Biochemist: How does an antibody hold a mostly helical surface where oily side chains lie right beside charged ones? That is the problem at this site on bacterial large ribosomal subunit protein uL29.

The target is: MNAKEIRDRSDDELRKALGDLEEQLFKLRFQKSTGQIENPIKIREVRKDIARVLTVMGERQTEGSV

The starting Fv is: VH: QVQLQESGPGLVKPSETLSLTCTVSGGSISSSKYLWGWIRQPPGKGLEWIGSINYKGTTDYNPSLKSRVTISVDTSKNQFSLKMNSMTAADTAVYYCARESVYLITGSRPGFYRPFDYWGQGTLVTVSS VL: QSALTQPPSVSGAPGQRVAISCTGSSAYIGRHSFVHWYQQLPRTAPKLLIYGNDKRPSGVPDRFSGSQSGTSASLVITGLQPEDEADYFCQSFDFYTDLTVFGTGTKVTVL

Backbone model:
């Protein structure tokens, strides 16, 4: 996801996207730990998307407190 | 019932490499259900995770130690091992091996966690001239 | 430098209730992490006491219970017994880095 796609979403849409990304990361880590699949590129991509979503959510929280 | 036992030298000179082995009995190290970890505890202090390995050799390391740590597994001997380079007095500790059970939780509160469910008795490693 | 903070000590008389807190950032304790607890009797290895916030392994008495709320987790011992005098460590897993972290540890003293 790019920054524009994230910023165009509502707060509820961002919360759902965050939850979906976190569950995806848990599944990838489980697959790595159990010897099924190692996908370090995908893990990095999911972590970056989580960080971007959290940053936008944090910005909105600061703006909304005005 | 699974049992873990650490073995290796109890005394290491400064700048030398620590080499420890954990022997697993009462269960197989060749299992996708588990990871195998090393944890240390300086005398009178808390616990510090060093790293973990699965049966295929995939490792996770504590970032603060990663540059000098190597963990390996030998499934034919039912063992896993720790090498830690460039030992100093600050590395004096009891070293434990332990088994991790891996959990994936899906649904309304998804999660991933891996508690240490069985521990070896520990071995004291002293770094001294 | 532990990311999980515990009180250094707690005490209670036999039969009383004690609680041990474990506090961290949302990366370590929150909606995407689960807390485990270990008991370390004097001069012994740690033993898994609670996992997944509130689950007891087979053989752990039900007077030990765990919970998690917000950025804090708690271990409660009811009916405190002399054999409960030990160090207790919480442990979590960093969601972002795969880092396993232990709490600072709490000594329980039975008066």
């Amino acid at each position: 996801m790019n920054a524009k796609e994230i910023r165009d979403r509502s707060d509820d849409e961002l919360r759902k996207a965050l939850g979906d990304l976190e569950e995806q990361l848990f599944k990838l880590r489980f697959q790595k730990s159990t010897g099924q699949i190692e996908n370090p590129i995908k893990i990095r991509e999911v972590r970056k998307d989580i960080a971007r979503v959290l940053t936008v959510m944090g910005e909105r929280q600061t703006e909304g407190s005005v | 019932q699974v049992q873990l036992q650490e073995s290796g030298p109890g005394l290491v000179k400064p700048s030398e490499t620590l080499s420890l082995t954990c022997t697993v009995s009462g269960g197989s190290i060749s299992s996708s259900k588990y990871l195998w970890g090393w944890i240390r505890q300086p005398p009178g202090k808390g616990l510090e995770w060093i790293g973990s390995i699965n049966y295929k050799g995939t490792t996770d390391y504590n970032p603060s130690l990663k540059s000098r740590v190597t963990i390996s597994v030998d499934t034919s001997k039912n063992q896993f091992s720790l090498k830690m380079n460039s030992m100093t007095a600050a590395d004096t500790a009891v070293y434990y091996c332990a088994r991790e059970s891996v959990y994936l939780i899906t649904g309304s509160r998804p999660g991933f966690y891996r508690p240490f469910d069985y521990w070896g008795q520990g071995t004291l490693v002293t770094v001294s001239s | 430098q532990s990311a999980l903070t515990q009180p250094p000590s707690v005490s209670g008389a036999p039969g009383q209730r004690v609680a041990i807190s474990c506090t961290g950032s949302s990366a370590y304790i929150g909606r995407h992490s689960f807390v485990h607890w270990y008991q370390q009797l004097p001069r012994t290895a740690p033993k898994l006491l609670i996992y997944g916030n509130d689950k007891r392994p087979s053989g752990v008495p039900d007077r030990f219970s765990g919970s998690q709320s917000g950025t804090s987790a708690s271990l409660v011992i009811t009916g405190l017994q002399p054999e409960d005098e030990a160090d207790y460590f919480c442990q979590s897993f960093d969601f972002y880095t795969d880092l396993t972290v232990f709490g600072t540890g709490t000594k329980v003293t039975v008066l």

Structural biologist: It must cover the oily groups while giving the polar ones partners. All structures and binding effects here are computed, with no measurements behind them. Numbering is sequential along each chain, and the template is the best design so far.

Biochemist: The first round is heavy-chain L104V, in CDR-H3, where leucine lies against target Phe26, Lys27 and Phe30. Does it raise, lower or preserve binding?

Structural biologist: It lowers predicted binding sharply, leaving no reliable pose. Valine is probably too short to cover both rings.

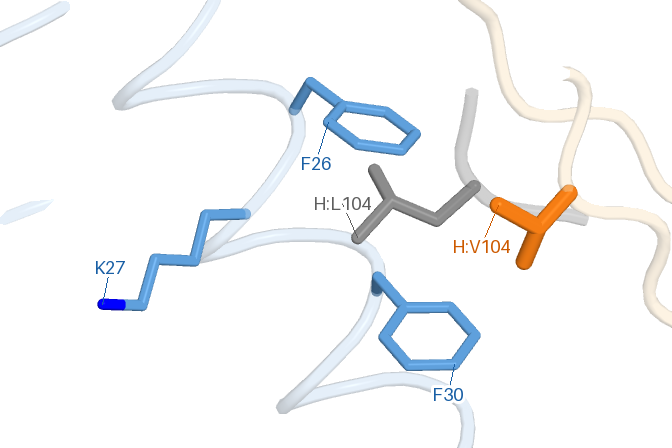
Heavy-chain L104V with target Phe26, Lys27 and Phe30, with the old side chain gray, the new orange and the target blue. These views use one predicted model apiece and draw its polar contacts as dashes; a bond that most other predictions lack is treated as absent in the text.

Biochemist: In CDR-L3, light-chain Phe95 touches target Glu22, Leu25, Phe26 and Ile50, and its backbone hydrogen-bonds to Arg29. Does F95Y hold more firmly?

Structural biologist: No, about as firmly, by prediction, so the template stays. Tyrosine retains only Leu25 and Phe26, while light-chain Asp98 gains a salt bridge to target Arg47, perhaps compensating.

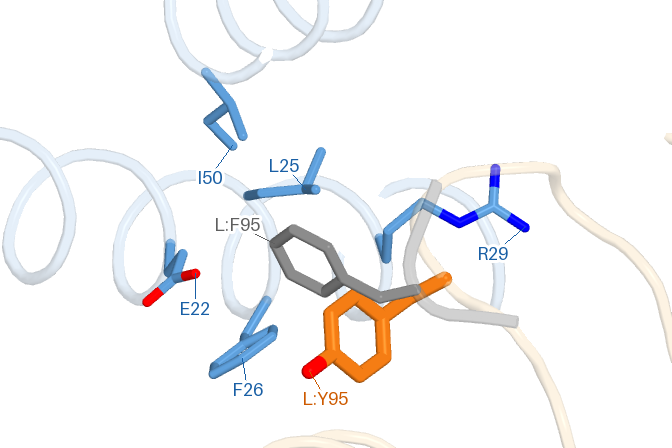
Light-chain F95Y with target Glu22, Leu25, Phe26, Arg29 and Ile50.

Biochemist: Heavy-chain Asn54, in CDR-H2, hydrogen-bonds to the backbone of target Lys32 and Ser33. Tighter or looser after N54Y?

Structural biologist: Much looser, the prediction says, with no dependable placement. A bulky ring probably cannot reproduce the small amide's bonds.

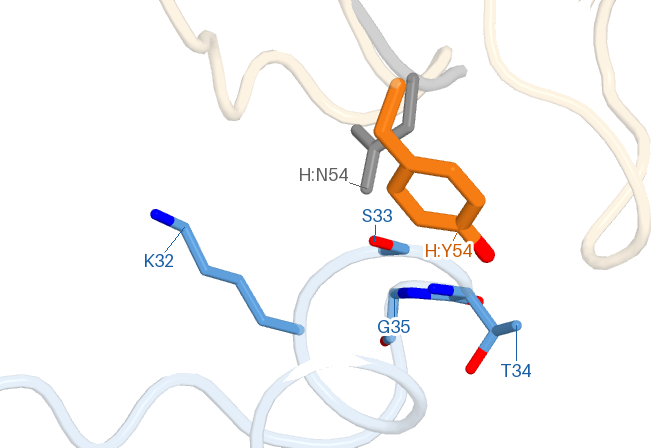
Heavy-chain N54Y overlaid on the template's pose, with target Lys32, Ser33, Thr34 and Gly35.

Biochemist: Heavy-chain Phe112, in CDR-H3, rests on target Phe26, Arg29 and Phe30. Should F112E keep, gain or lose binding?

Structural biologist: It is expected to lose a great deal, and its pose is uncertain. Pairing with Arg29, even if possible, seems unlikely to repay replacing a ring with a charge beside two phenylalanines.

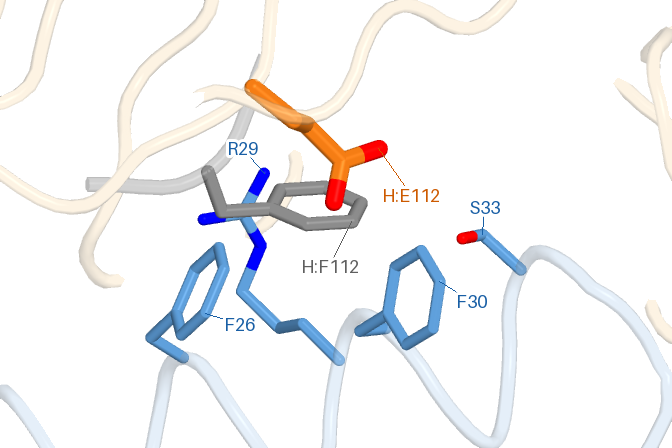
Heavy-chain F112E with target Phe26, Arg29, Phe30 and Ser33.

Biochemist: Next door, heavy-chain Gly111 only grazes target Phe26. Does G111E bind more or less avidly?

Structural biologist: Less avidly, in the model. Glutamate also just grazes Phe26, and despite gains elsewhere, heavy-chain Val102 loses target Phe30 and Leu104 loses Lys27. The added side chain may disturb the loop.

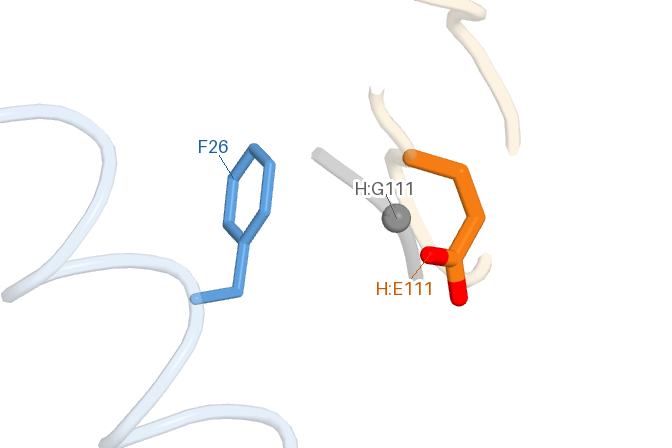
Heavy-chain G111E with target Phe26.

Biochemist: Back to heavy-chain Asn54 and its bonds to the target backbone. Could N54Q cost some grip?

Structural biologist: Yes, the predicted grip loosens. Glutamine skims target Lys32, Ser33 and Gly35 without those bonds. The amide is the same, so length appears to matter.

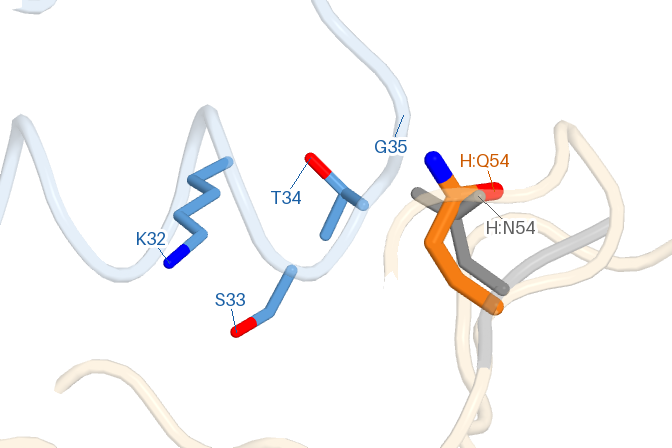
Heavy-chain N54Q with target Lys32, Ser33, Thr34 and Gly35.

Biochemist: Light-chain Phe93, in CDR-L3, leans on target Arg29. What does F93Y do to binding?

Structural biologist: It raises predicted binding and becomes the template. Tyrosine itself hardly meets Arg29, but heavy-chain Arg114 gains a hydrogen bond to target Ser33, and light-chain Tyr96 gains target Leu25 while losing Leu54. The benefit may come from the loops resettling.

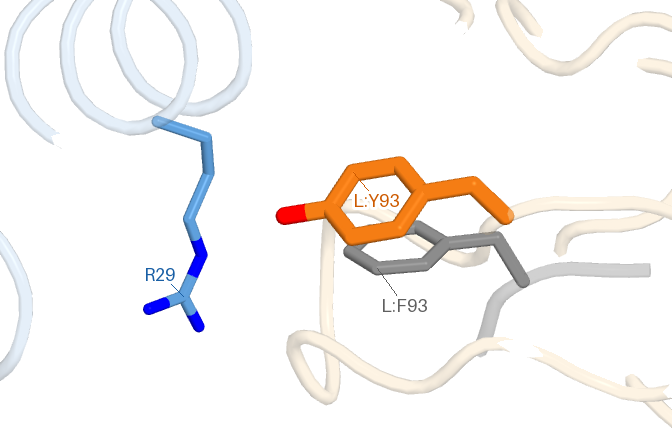
Light-chain F93Y with target Arg29.

Biochemist: Heavy-chain Leu35, in CDR-H1, sits against target Ser33. Is the target held more firmly with L35N?

Structural biologist: No, far less firmly in the calculation, with no trustworthy pose. Although serine is polar, leucine may supply a close fit or loop support that asparagine cannot.

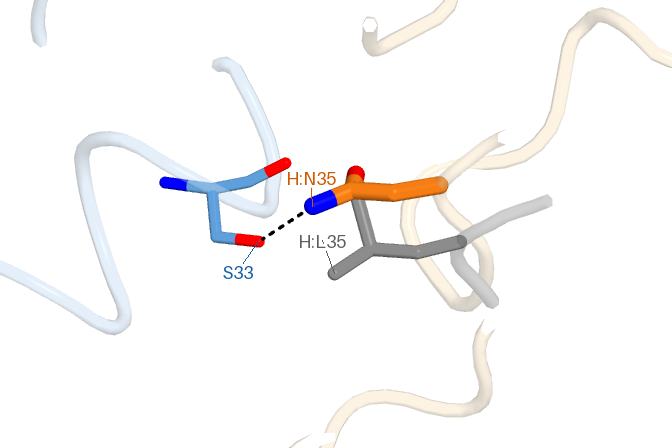
Heavy-chain L35N with target Ser33.

Biochemist: Light-chain Thr97, in CDR-L3, brushes target Arg29. Tighter or looser with T97I?

Structural biologist: Neither, really, as modelled, and it is not kept. Isoleucine only brushes Arg29 and Arg47, so the extra hydrocarbon probably finds little to cover.

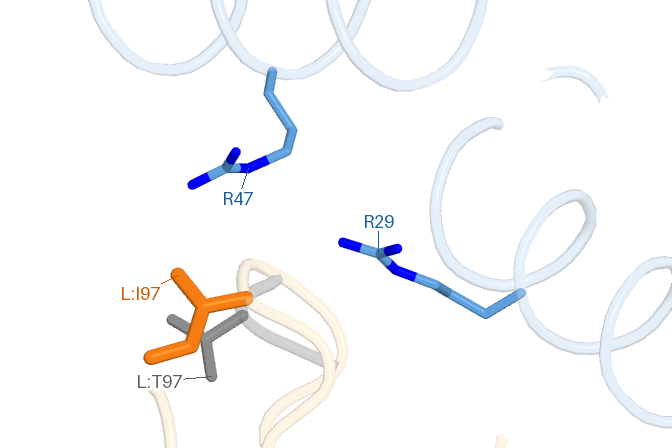
Light-chain T97I with target Arg29 and Arg47.

Biochemist: Heavy-chain Ile105, in CDR-H3, has no lasting target contact. Would I105S keep, gain or lose binding?

Structural biologist: It is predicted to gain, and joins the template. Serine makes no lasting contact either, but light-chain His32 gains a hydrogen bond to target Glu22, while heavy-chain Pro110 loses target Glu23. Any effect looks indirect, perhaps through loop shape.

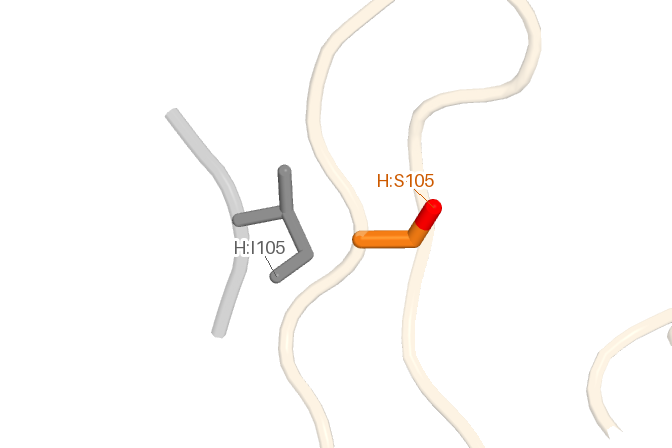
Heavy-chain I105S, with no target residue near enough to draw.

Biochemist: Heavy-chain Arg114, in CDR-H3, now hydrogen-bonds to target Ser33. More or less avid after R114K?

Structural biologist: More avid, the model suggests, so this is carried forward too. Lysine gives up that bond and makes no persistent target contact. The contacts do not explain the gain.

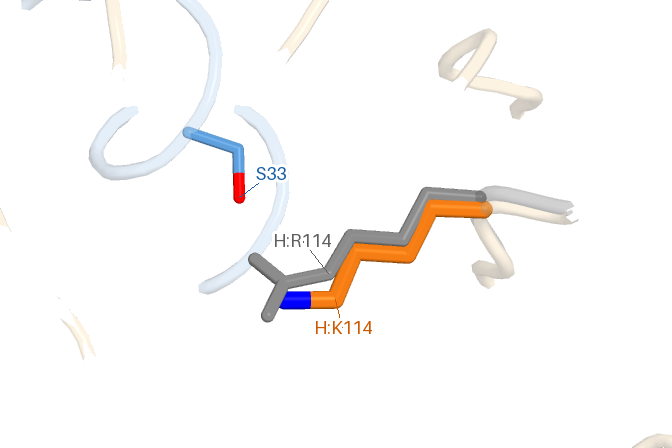
Heavy-chain R114K with target Ser33.

Biochemist: Light-chain Phe95 now covers target Glu22, Leu25 and Phe26, with its backbone still bonded to Arg29. Could F95N cost grip?

Structural biologist: Yes, the computed grip loosens greatly. Asparagine keeps Phe26 and the backbone bond but loses Glu22 and Leu25. A small polar group probably covers this oily patch poorly.

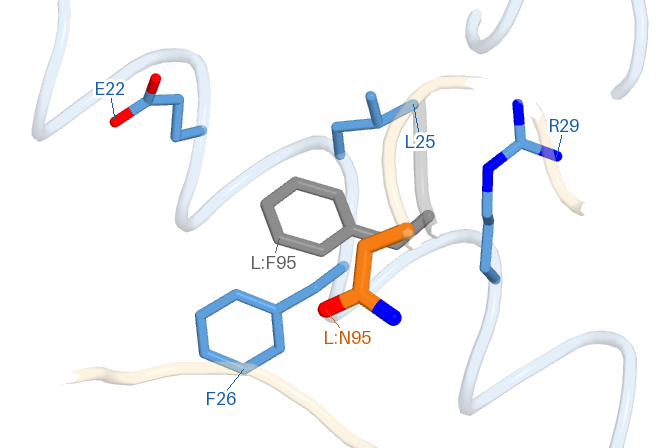
Light-chain F95N with target Glu22, Leu25, Phe26 and Arg29.

Biochemist: Light-chain Asp98, in CDR-L3, lies against target Arg29 and forms a salt bridge with it. Does D98Y raise, lower or preserve binding?

Structural biologist: It lowers predicted binding steeply. Tyrosine still touches Arg29, but the salt bridge goes, as does light-chain Phe95's backbone bond to that arginine. Contact alone apparently cannot replace charge pairing.

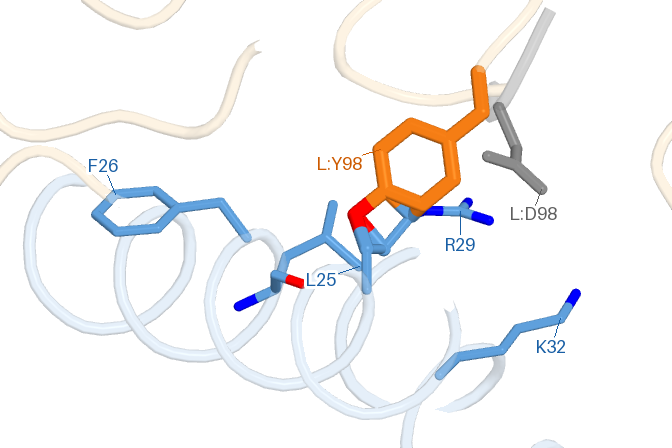
Light-chain D98Y with target Leu25, Phe26, Arg29 and Lys32.

Biochemist: And light-chain F95I, replacing the ring over target Glu22, Leu25 and Phe26? Is the hold firmer?

Structural biologist: No, it is modelled as less firm. Isoleucine keeps Leu25, Phe26 and the backbone bond to Arg29, but loses Glu22. Tyrosine lost that too without penalty, so the broad ring is likelier to be what counts.

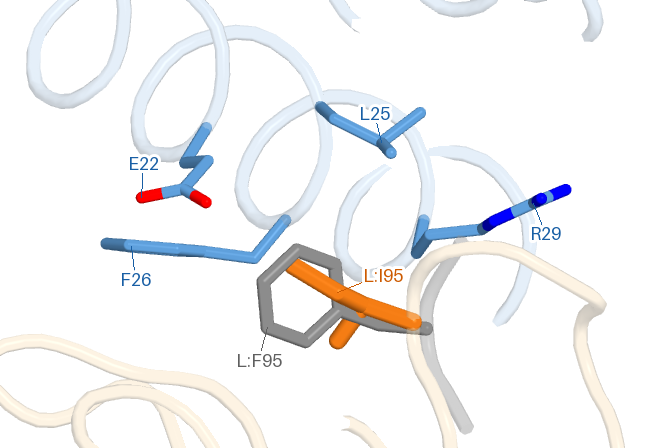
Light-chain F95I with target Glu22, Leu25, Phe26 and Arg29.

Biochemist: Heavy-chain Ser32, in CDR-H1, nestles against target Thr34. Tighter or looser after S32T?

Structural biologist: Neither, by prediction, and the template stands. Threonine touches Thr34 more lightly, and its extra methyl seems to add nothing.

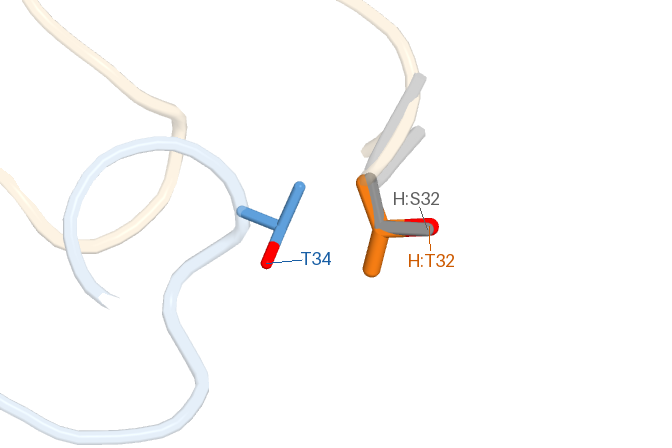
Heavy-chain S32T with target Thr34.

Biochemist: Heavy-chain Gly111 still just grazes target Phe26. Should G111D keep, gain or lose binding?

Structural biologist: It is expected to lose heavily. Aspartate forms a salt bridge with target Arg29, yet light-chain Tyr96 loses its backbone bond to that arginine and its contact with Leu25. Both acids fare poorly here, so either their charge or the loss of glycine's flexibility could be responsible.

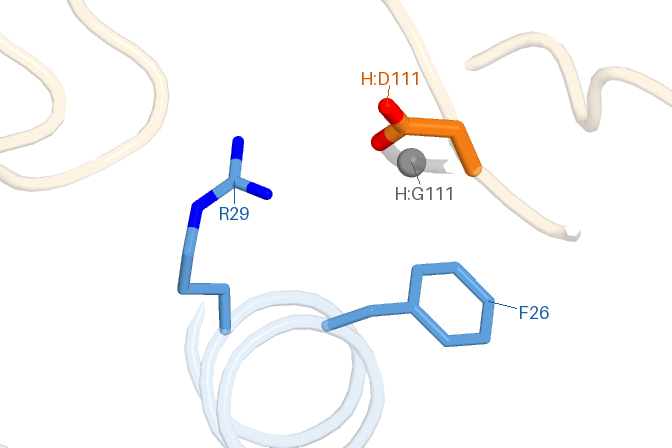
Heavy-chain G111D with target Phe26 and Arg29.

Biochemist: Which design comes out best?

Structural biologist: The one carrying light-chain F93Y and heavy-chain I105S/R114K. Its predicted binding is far better than the start's, with a confidently modelled interface.

Its sequence is: VH: QVQLQESGPGLVKPSETLSLTCTVSGGSISSSKYLWGWIRQPPGKGLEWIGSINYKGTTDYNPSLKSRVTISVDTSKNQFSLKMNSMTAADTAVYYCARESVYLSTGSRPGFYKPFDYWGQGTLVTVSS VL: QSALTQPPSVSGAPGQRVAISCTGSSAYIGRHSFVHWYQQLPRTAPKLLIYGNDKRPSGVPDRFSGSQSGTSASLVITGLQPEDEADYFCQSYDFYTDLTVFGTGTKVTVL

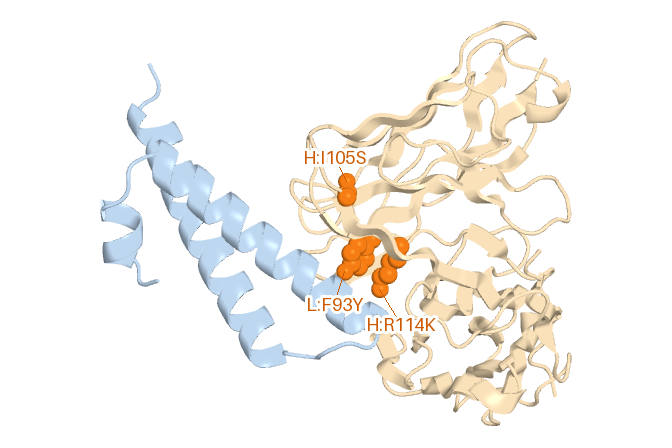
The final complex, with the target pale blue, the binder pale orange and the changed side chains as orange spheres.

Biochemist: What does this target want from a binder?

Structural biologist: The predictions favor broad hydrophobic cover: heavy-chain Leu104 and Phe112 over target Phe26 and Phe30, and an aromatic ring at light-chain 95 over target Leu25 and Phe26. They favor well-placed polar partners alongside, with light-chain Asp98 pairing with target Arg29 and the short amide of heavy-chain Asn54 meeting the target backbone. Heavy-chain Leu35 and Gly111 are best retained.

They disfavor shrinking the hydrophobic residues or making them polar, enlarging heavy-chain Asn54, removing the charge of light-chain Asp98, and putting an acid at heavy-chain 111 or 112. The predicted gains come from light-chain Tyr93 and heavy-chain Ser105 and Lys114, which have little or no target contact, so the positions around the main contacts deserve attention too.